The target was a DUF2508 domain-containing protein from Peptostreptococcaceae.

Target sequence: MTYINFFKKEIDEEDQLINELRNAYSDLKSAESFFQSVKDPDLVDYAVFRLEAAKSRYSYFLKKAKESGVKSKSVYSL

Starting antibody Fv, with the heavy chain (HC) and light chain (LC) each numbered sequentially: VH: QVQLQQSGAELMKPGASVKISCKSTGYTFTDYYMEWIKQRPGHGLEWIGEIDPEDGKTNYNEKFKGKATFTADTSSNTAYMQLSSLTFEDSAVYYCARLEDLYVLEIIDYWGQGTSVTVSS VL: DIVMTQSPSSLSASLGGRVTITCKASQDIDGDLGWYQHRPGKGPRLLIHYTFILDPGIPSRFSGGGSGRDYSFNISNLEPEDIATYYCLQTYSKYTFGGGTKLEIK

Modelled complex:
Amino acid sequence: MTYINFFKKEIDEEDQLINELRNAYSDLKSAESFFQSVKDPDLVDYAVFRLEAAKSRYSYFLKKAKESGVKSKSVYSL
Amino acid sequence: QVQLQQSGAELMKPGASVKISCKSTGYTFTDYYMEWIKQRPGHGLEWIGEIDPEDGKTNYNEKFKGKATFTADTSSNTAYMQLSSLTFEDSAVYYCARLEDLYVLEIIDYWGQGTSVTVSS
Amino acid sequence: DIVMTQSPSSLSASLGGRVTITCKASQDIDGDLGWYQHRPGKGPRLLIHYTFILDPGIPSRFSGGGSGRDYSFNISNLEPEDIATYYCLQTYSKYTFGGGTKLEIK
Repeated sequence: MTYINFFKKEIDEEDQLINELRNAYSDLKSAESFFQSVKDPDLVDYAVFRLEAAKSRYSYFLKKAKESGVKSKSVYSL
Repeated sequence: QVQLQQSGAELMKPGASVKISCKSTGYTFTDYYMEWIKQRPGHGLEWIGEIDPEDGKTNYNEKFKGKATFTADTSSNTAYMQLSSLTFEDSAVYYCARLEDLYVLEIIDYWGQGTSVTVSS
Repeated sequence: DIVMTQSPSSLSASLGGRVTITCKASQDIDGDLGWYQHRPGKGPRLLIHYTFILDPGIPSRFSGGGSGRDYSFNISNLEPEDIATYYCLQTYSKYTFGGGTKLEIK
């Protein structure tokens, strides 16, 4: 018997939204790191647009999590 | 519209106890931790601790263990902080604030207006 | 505990001007830093989380940056409503505030 089966119903819905938020946060960290490390002038515009897109995606999923009533005290570890 | 409404100012004597309330509206009270923060002139802001309103579990800053006690009433969507054995160092403005904790990220996003506690002889 | 060293403790600037406030952490906090505006008689207001993400409704003349231990906060085109005390907050491990910066307009 696995721990996952106990939480599966409620957690599948919250997991999907939390996973999207986690992925958006990871992408944001990656875009920020690239922006801070870019030295080639020809890549600066790309780095800026990538970072702005990542911010927009992150902000969208954060707003969606707040609107959907996702519990902020999830028991899942990273 | 998220709002945290705190109880009014308190004038207290040393050795007494005081209980500050923080009423939540505009969101599901039990879905978020409630934080408590102390603001004393010259000492900035200090985190006192937090409560999970869903089950009443608390986490205190070691500095404030024995001084602060948190409770929550889910029927009124109100969090409480009690300060015991008041001294002049407890004179401060106290805030409640909501914590958004989404596994990888913690955001204190909404604050109450503050409750002034003055301890004087 | 992570110590946040905020500078300056106070500053004066002109309307329409630009100010910079800094926070230095005692260890790497991986960008887990917010900026708050505190006007007298009100609760603090979240401006920025995760170093540079503006909270909804916050004007773009507010901005943040930095990484590791070193973080900055800027206000451009200063307006009278910007008179406040500003705080950084790290959320990497527990919660530690900077000492605050009181902004005045001369």

Every structure and outcome described here was predicted by a model, and none was measured in an experiment.

## Candidate 1: Four neighbors in CDR-H3

HC E100A, D101F, L102F and Y103L, compared with the starting sequence, were predicted to reduce affinity. The original acidic pair had rested against target Lys66 and Ser72, HC Leu102 against target Leu21 and Leu62, and HC Tyr103 against target Ile18 and Ser74. The variant could not be placed reliably on the target, so no new contacts explained the loss. The starting design remained the parent sequence.

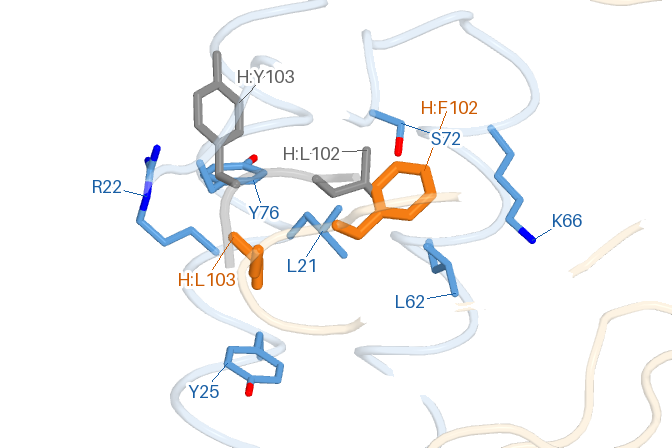
HC L102F and Y103L near target Leu21, Tyr25 and Leu62, with old side chains gray, new ones orange and target residues blue. In every panel, a dashed line is a polar contact in that particular model; the description keeps to bonds found in a majority of the models.

## Candidate 2: CDR-H1 and CDR-H3 together

The HC Y32R, E100T, Y103F and L105I variant was expected to bind more tightly than the parent sequence. Where HC Tyr32 had leaned on target Ser72, arginine lay against target Gly69 and hydrogen-bonded to the backbone of target Ala65, Lys66 and Val70. A target helix ends here, and the exposed carbonyls at a helix's end are natural partners for arginine.

HC Ile105 added target Leu21 to its contacts with Tyr25 and Tyr58, while HC Thr100 stayed against target Lys66. HC Phe103 gave up target Ile18 and Ser74 and only grazed Arg22 and Ser72. No single change could take the credit, and all four entered the parent sequence.

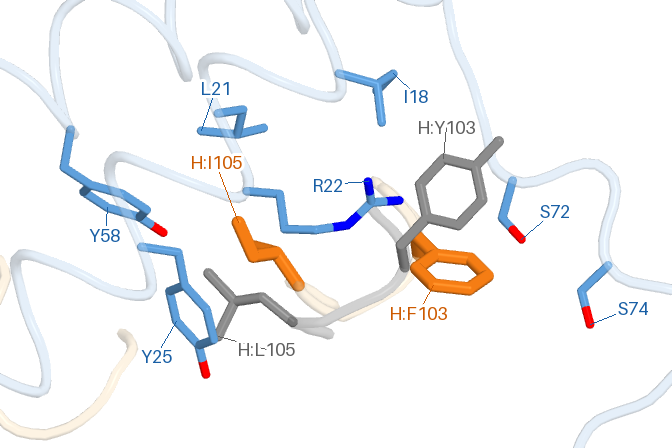
HC Y103F and L105I near target Ile18, Leu21, Tyr25 and Tyr58.

## Candidate 3: A proline in the loop

The predicted effect of HC R32Y, T100P, D101T and F103L was to reduce binding sharply. In the parent sequence, HC Arg32 had bonded to the helix end, and the HC Asp101 backbone to that of target Ser72. Proline may have distorted the loop, but without a trustworthy complex the cause stayed open.

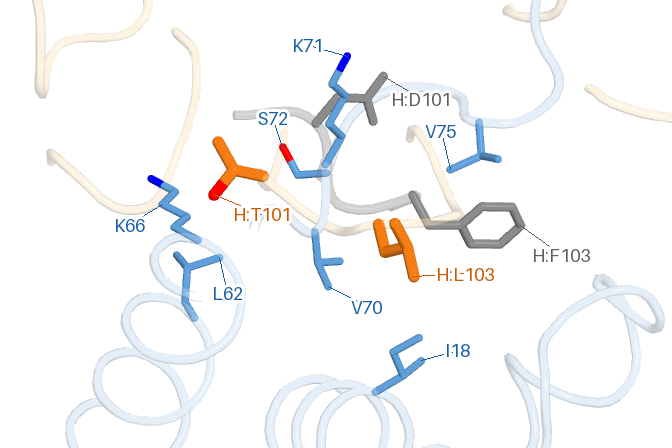
HC F103L and D101T near target Ile18, Val70 and Ser72.

## Candidate 4: One change on each chain

In the model, HC R32N with LC I53F made the antibody far less sticky toward the target. Asparagine lacks arginine's reach, and phenylalanine needs more room than the isoleucine that had nestled among target Leu28, Lys55 and Tyr58. Either could have mattered, but the binding geometry was too uncertain to tell.

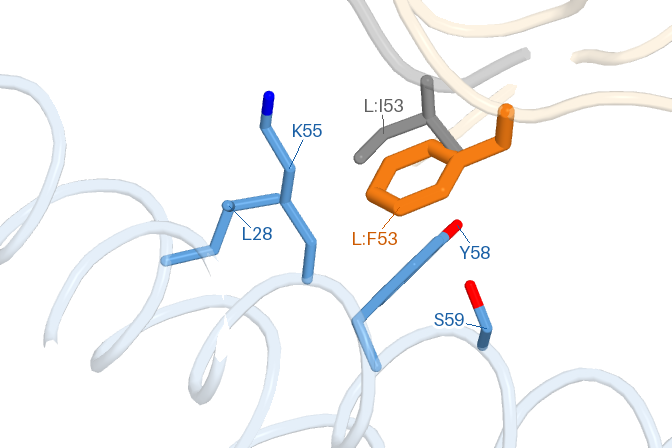
LC I53F near target Leu28, Lys55 and Tyr58.

## Candidate 5: The middle of CDR-H3

HC L102V with F103Y was a large predicted loss for binding. HC Leu102 had occupied a hydrophobic patch formed by target Leu21, Ala65 and Val70, whereas HC Phe103 had made only glancing contact. Valine may have been too short for the patch, though no dependable structure emerged to show it.

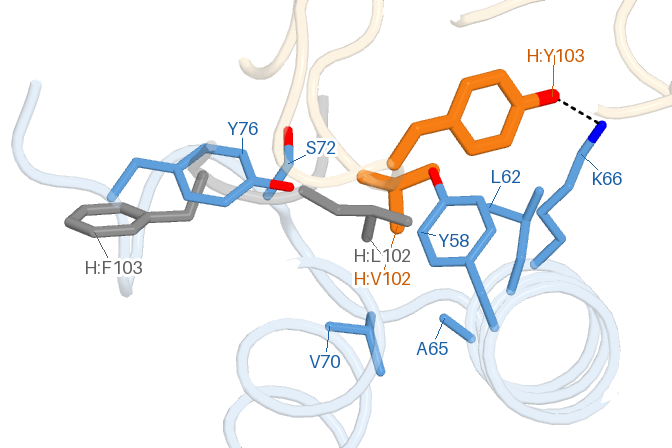
HC L102V and F103Y near target Leu62, Ala65 and Val70.

## Candidate 6: Arginine and glycine

HC N59R and V104G, compared with the parent sequence, were predicted to reduce affinity greatly. HC position 59 made no lasting target contact before or after. HC Val104, however, had pressed against target Tyr25, and glycine lost that contact. Uncovering the ring and loosening the loop were plausible causes, although CDR-H1 contacts also shifted.

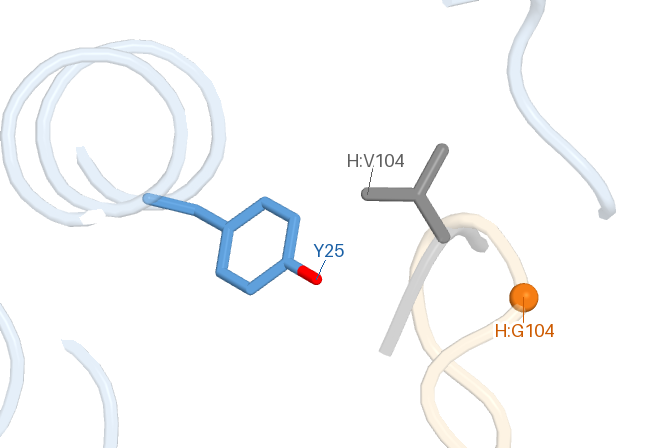
HC V104G beside target Tyr25.

## Candidate 7: Changes in four loops

The variant with HC R32I and L102Y plus LC Y50L and S93G was expected to bind about as well as the parent sequence. HC Ile32 lost arginine's hydrogen bonds, but HC Tyr102 spread further across its patch, adding target Leu62 and Lys66. LC Leu50 kept target Tyr25 and traded Leu28 and Lys29 for Tyr58, while LC position 93 stayed out of contact. Gains and losses may have cancelled, and the changes were not kept.

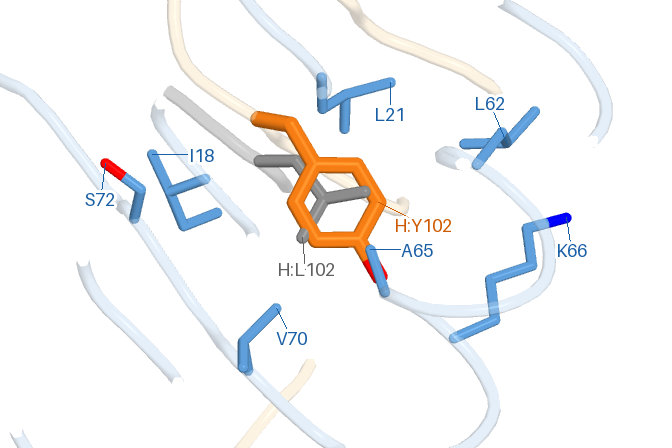
HC L102Y among target Leu21, Leu62, Ala65, Lys66 and Val70.

## Candidate 8: Rearranging the aromatics

The computed effect of HC R32Y, D101F, L102F and F103L was to weaken binding severely. The changes removed the arginine at the target's helix end and put adjacent rings where the loop had met target Ser72 and the Leu21 patch. Crowding was possible, but the model settled on no convincing arrangement.

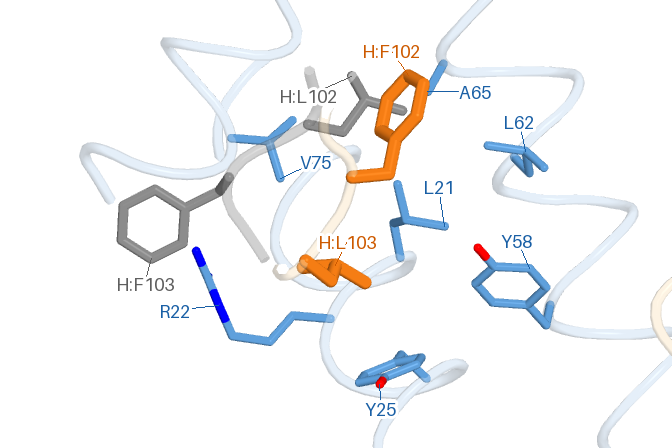
HC L102F and F103L near target Leu21, Arg22 and Ala65.

## Candidate 9: Methionine and glycine

HC L102M with LC D32G left the modelled antibody less sticky toward the target. Methionine retained leucine's partners and added target Lys66, whereas glycine erased the hydrogen bond from LC Asp32 to target Tyr25. That bond had also vanished in candidate 7 at no net cost, so it was at best a partial explanation. Some HC contacts around target Gly69 to Ser72 also disappeared.

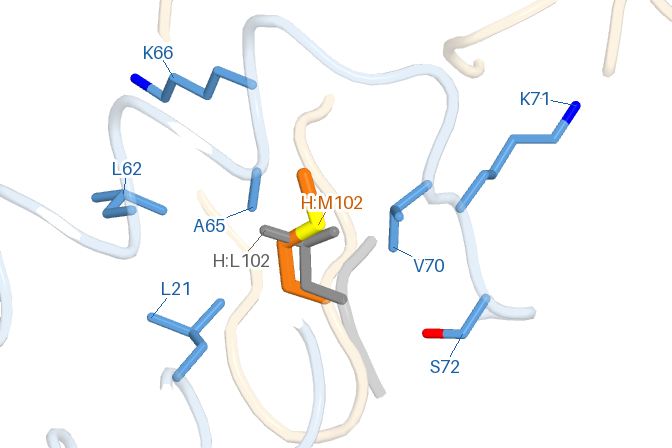
HC L102M near target Leu21, Ala65, Lys66 and Val70.

## Candidate 10: Methionine and histidine

HC R32M with LC Y50H was a major computed loss for binding. Methionine cannot donate arginine's side-chain hydrogen bonds, and histidine offers less surface than the tyrosine that had covered target Tyr25, Leu28 and Lys29. With no reliable complex, both remained guesses at the cause.

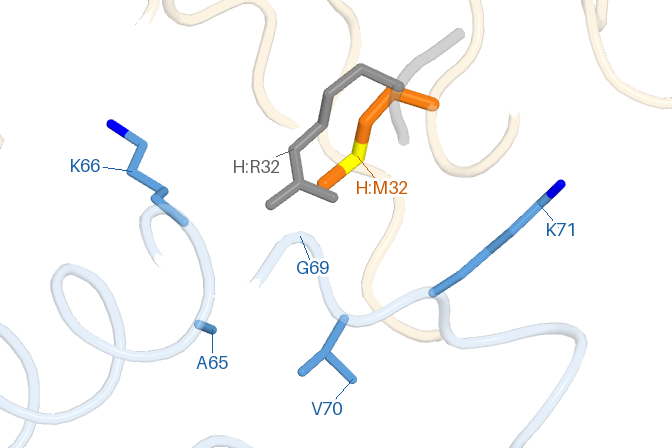
HC R32M near target Ala65, Lys66, Gly69 and Val70.

## Candidate 11: An amide and an isomer

HC D31N and LC I53L were predicted to lower affinity relative to the parent sequence. HC Asn31 turned a simple contact with target Gly69 into a hydrogen bond to its backbone, but LC Leu53 lost target Lys55 while keeping Leu28 and Tyr58. Hydrogen bonds from HC Tyr33 and Asp101 to target Ser72 also went, and together these losses may have outweighed the gain.

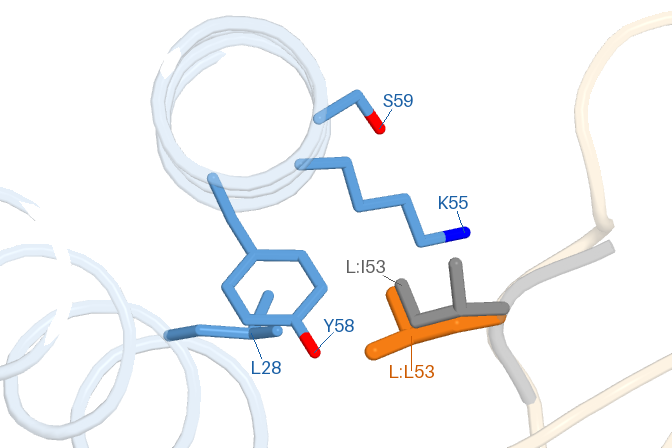
LC I53L near target Leu28, Lys55 and Tyr58.

## Candidate 12: Two tyrosines revisited

The HC R32Y and F103Y variant was expected to bind less tightly than the parent sequence. HC Tyr103 recovered its contact with target Ile18, but HC Tyr32 merely brushed target Lys66. Losing arginine's bonds to the target backbone seemed the likelier cause.

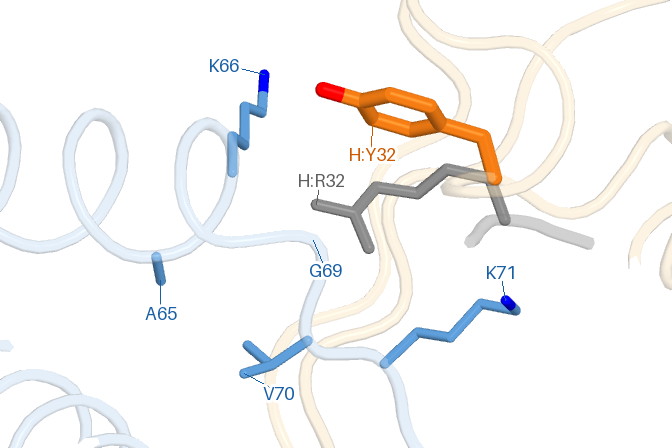
HC R32Y near target Ala65, Lys66 and Val70.

## Candidate 13: A longer acid and a larger ring

The modelled effect of HC D109E with LC Y50W was to reduce binding. The local contacts did not explain it: HC Glu109 kept the salt bridge to target Lys66, and LC Trp50 kept tyrosine's partners while adding a hydrogen bond to target Tyr25. Farther away, HC Tyr33 lost its bond to target Ser72 and HC Glu54 its packing against target Lys71.

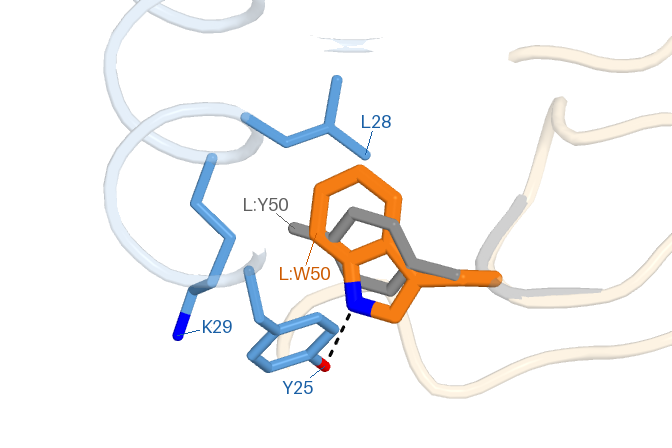
LC Y50W near target Tyr25, Leu28 and Lys29.

## Candidate 14: Replacing two aspartates

HC D31R and D101G made the antibody stickier toward the target in the prediction. HC Asp31 had simply rested on target Gly69, but arginine hydrogen-bonded to that backbone and lay along target Lys71. This placed a second long donor at the helix end, although HC Arg32 lost its bond to target Ala65.

HC Gly101 gave up a backbone bond to target Ser72 and only skimmed Ser72 and Lys73, though its flexibility may have helped the loop settle. Both changes joined the parent sequence.

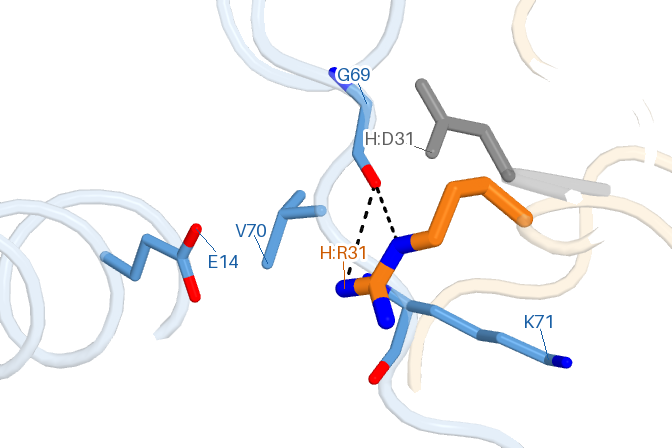
HC D31R near target Glu14, Gly69 and Lys71.

## Candidate 15: A charge reversal

HC R31E with I105L was a steep predicted loss for binding. HC Leu105 touched the same target residues as isoleucine, while HC Glu31 stayed against target Gly69 but lost the hydrogen bond and the contact with Lys71. That pointed tentatively to glutamate, since a carboxylate cannot donate to a backbone carbonyl.

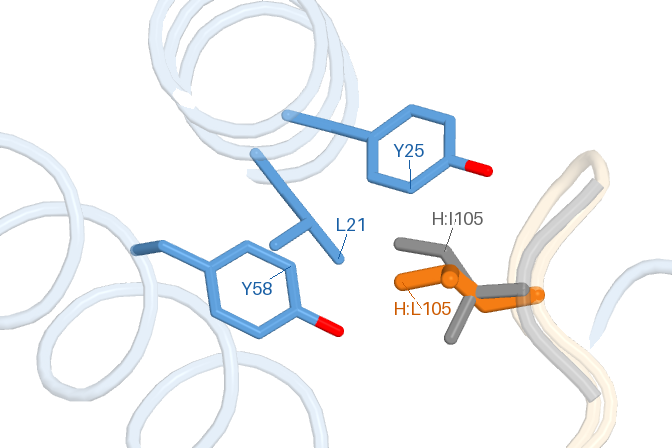
HC I105L near target Leu21, Tyr25 and Tyr58.

## Candidate 16: Loops and framework

HC R31T, F103W and D109A with LC H49F were predicted to cut affinity far below that of the parent sequence. They removed the side chains behind the hydrogen bonds to target Gly69 (HC Arg31) and Tyr58 (LC His49) and the salt bridge to target Lys66 (HC Asp109). They also enlarged the ring beside target Arg22. The resulting complex was too uncertain to apportion blame.

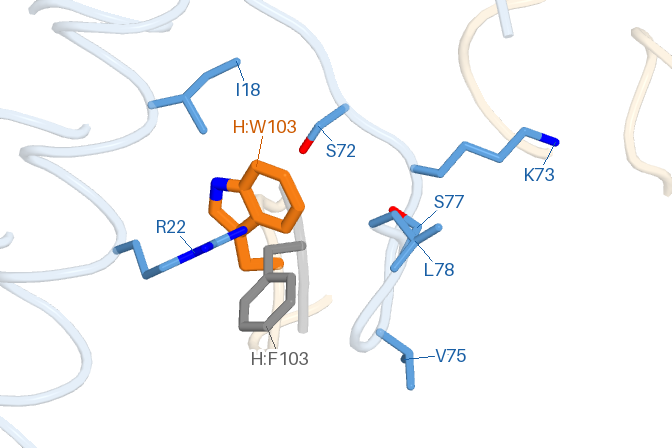
HC F103W near target Ile18, Arg22 and Ser72.

## Candidate 17: The original CDR-H1

The HC R31D and R32Y variant was expected to bind much less tightly than the parent sequence. Both arginines' bonds to the target backbone disappeared, leaving only faint contact with target Gly69, Lys71 and Lys66. A salt bridge gained between HC Glu54 and target Lys73 apparently could not compensate.

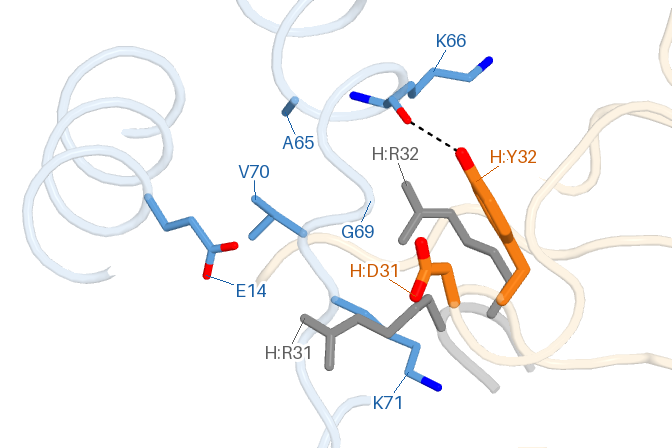
HC R31D and R32Y near target Lys66, Gly69, Val70 and Lys71.

## Candidate 18: Leucine and phenylalanine

The predicted effect of HC Y33L with E106F was to improve binding. HC Glu106 had scarcely reached target Lys73, whereas phenylalanine settled against Ser74, Val75 and Leu78 in the target's tail. HC Leu33 met target Ser72, Lys73 and Ser74, where tyrosine had met Lys71 and Lys73.

LC Tyr95 also gained contact with target Val75, and HC Arg31 formed a salt bridge with target Glu14. The two changes probably gave the tail's hydrophobic side chains a better surface to lie on, and both were kept.

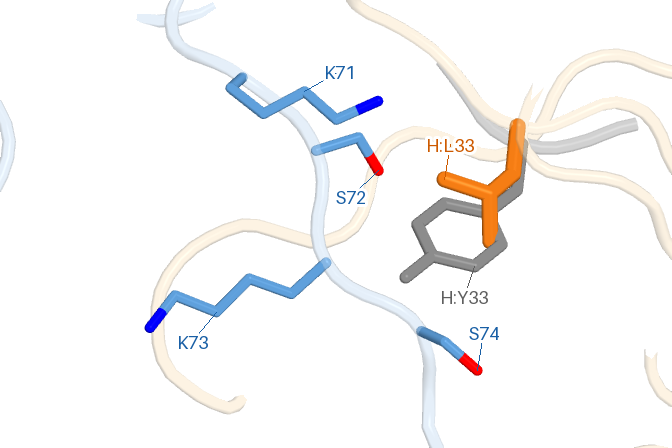
HC Y33L near target Lys71, Ser72, Lys73 and Ser74.

## What the target wanted

Candidate 18 was the best design overall, predicted to bind far better than the start. It carried HC D31R, Y32R, Y33L, E100T, D101G, Y103F, L105I and E106F, with the LC unchanged.

Final sequence: VH: QVQLQQSGAELMKPGASVKISCKSTGYTFTRRLMEWIKQRPGHGLEWIGEIDPEDGKTNYNEKFKGKATFTADTSSNTAYMQLSSLTFEDSAVYYCARLTGLFVIFIIDYWGQGTSVTVSS VL: DIVMTQSPSSLSASLGGRVTITCKASQDIDGDLGWYQHRPGKGPRLLIHYTFILDPGIPSRFSGGGSGRDYSFNISNLEPEDIATYYCLQTYSKYTFGGGTKLEIK

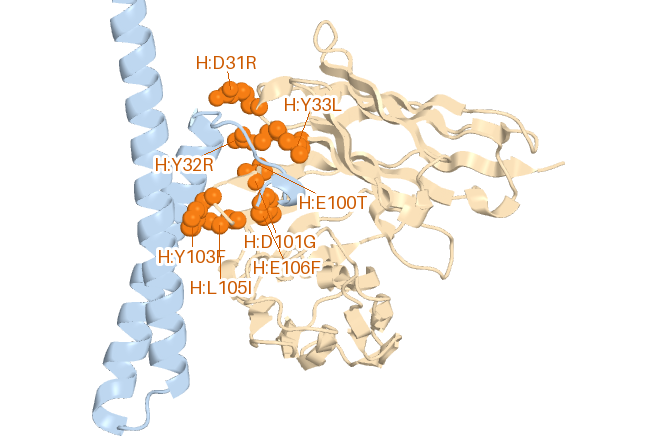
The final complex, with the target pale blue, the antibody pale orange and side chains that differ from the start as orange spheres.

The predictions favored long, positive hydrogen-bond donors at HC 31 and 32, facing the target backbone at Lys66, Gly69 and Val70. Along the helices they favored hydrophobic side chains at HC 102 to 105, covering target Leu21, Tyr25, Tyr58 and Ala65. The target's tail was best matched by leucine at HC 33 and phenylalanine at HC 106, with HC Gly101 bonding to it through the backbone.

Around that core, the best design retained LC Tyr50, Phe52 and Ile53 against target Leu28, LC His49 bonded to target Tyr58, and acidic partners for target lysines: HC Asp109 for Lys66, HC Asp52 and Glu54 for Lys71, and LC Asp30 for Lys29.

The predictions disfavored combinations that put an acid back at HC 31 or tyrosine back at HC 32, shrank HC 102 or 104, placed phenylalanines at both HC 101 and 102, or replaced LC Ile53 or HC Asp109. Because every candidate carried several changes, these preferences were firmer for the combinations than for any one residue.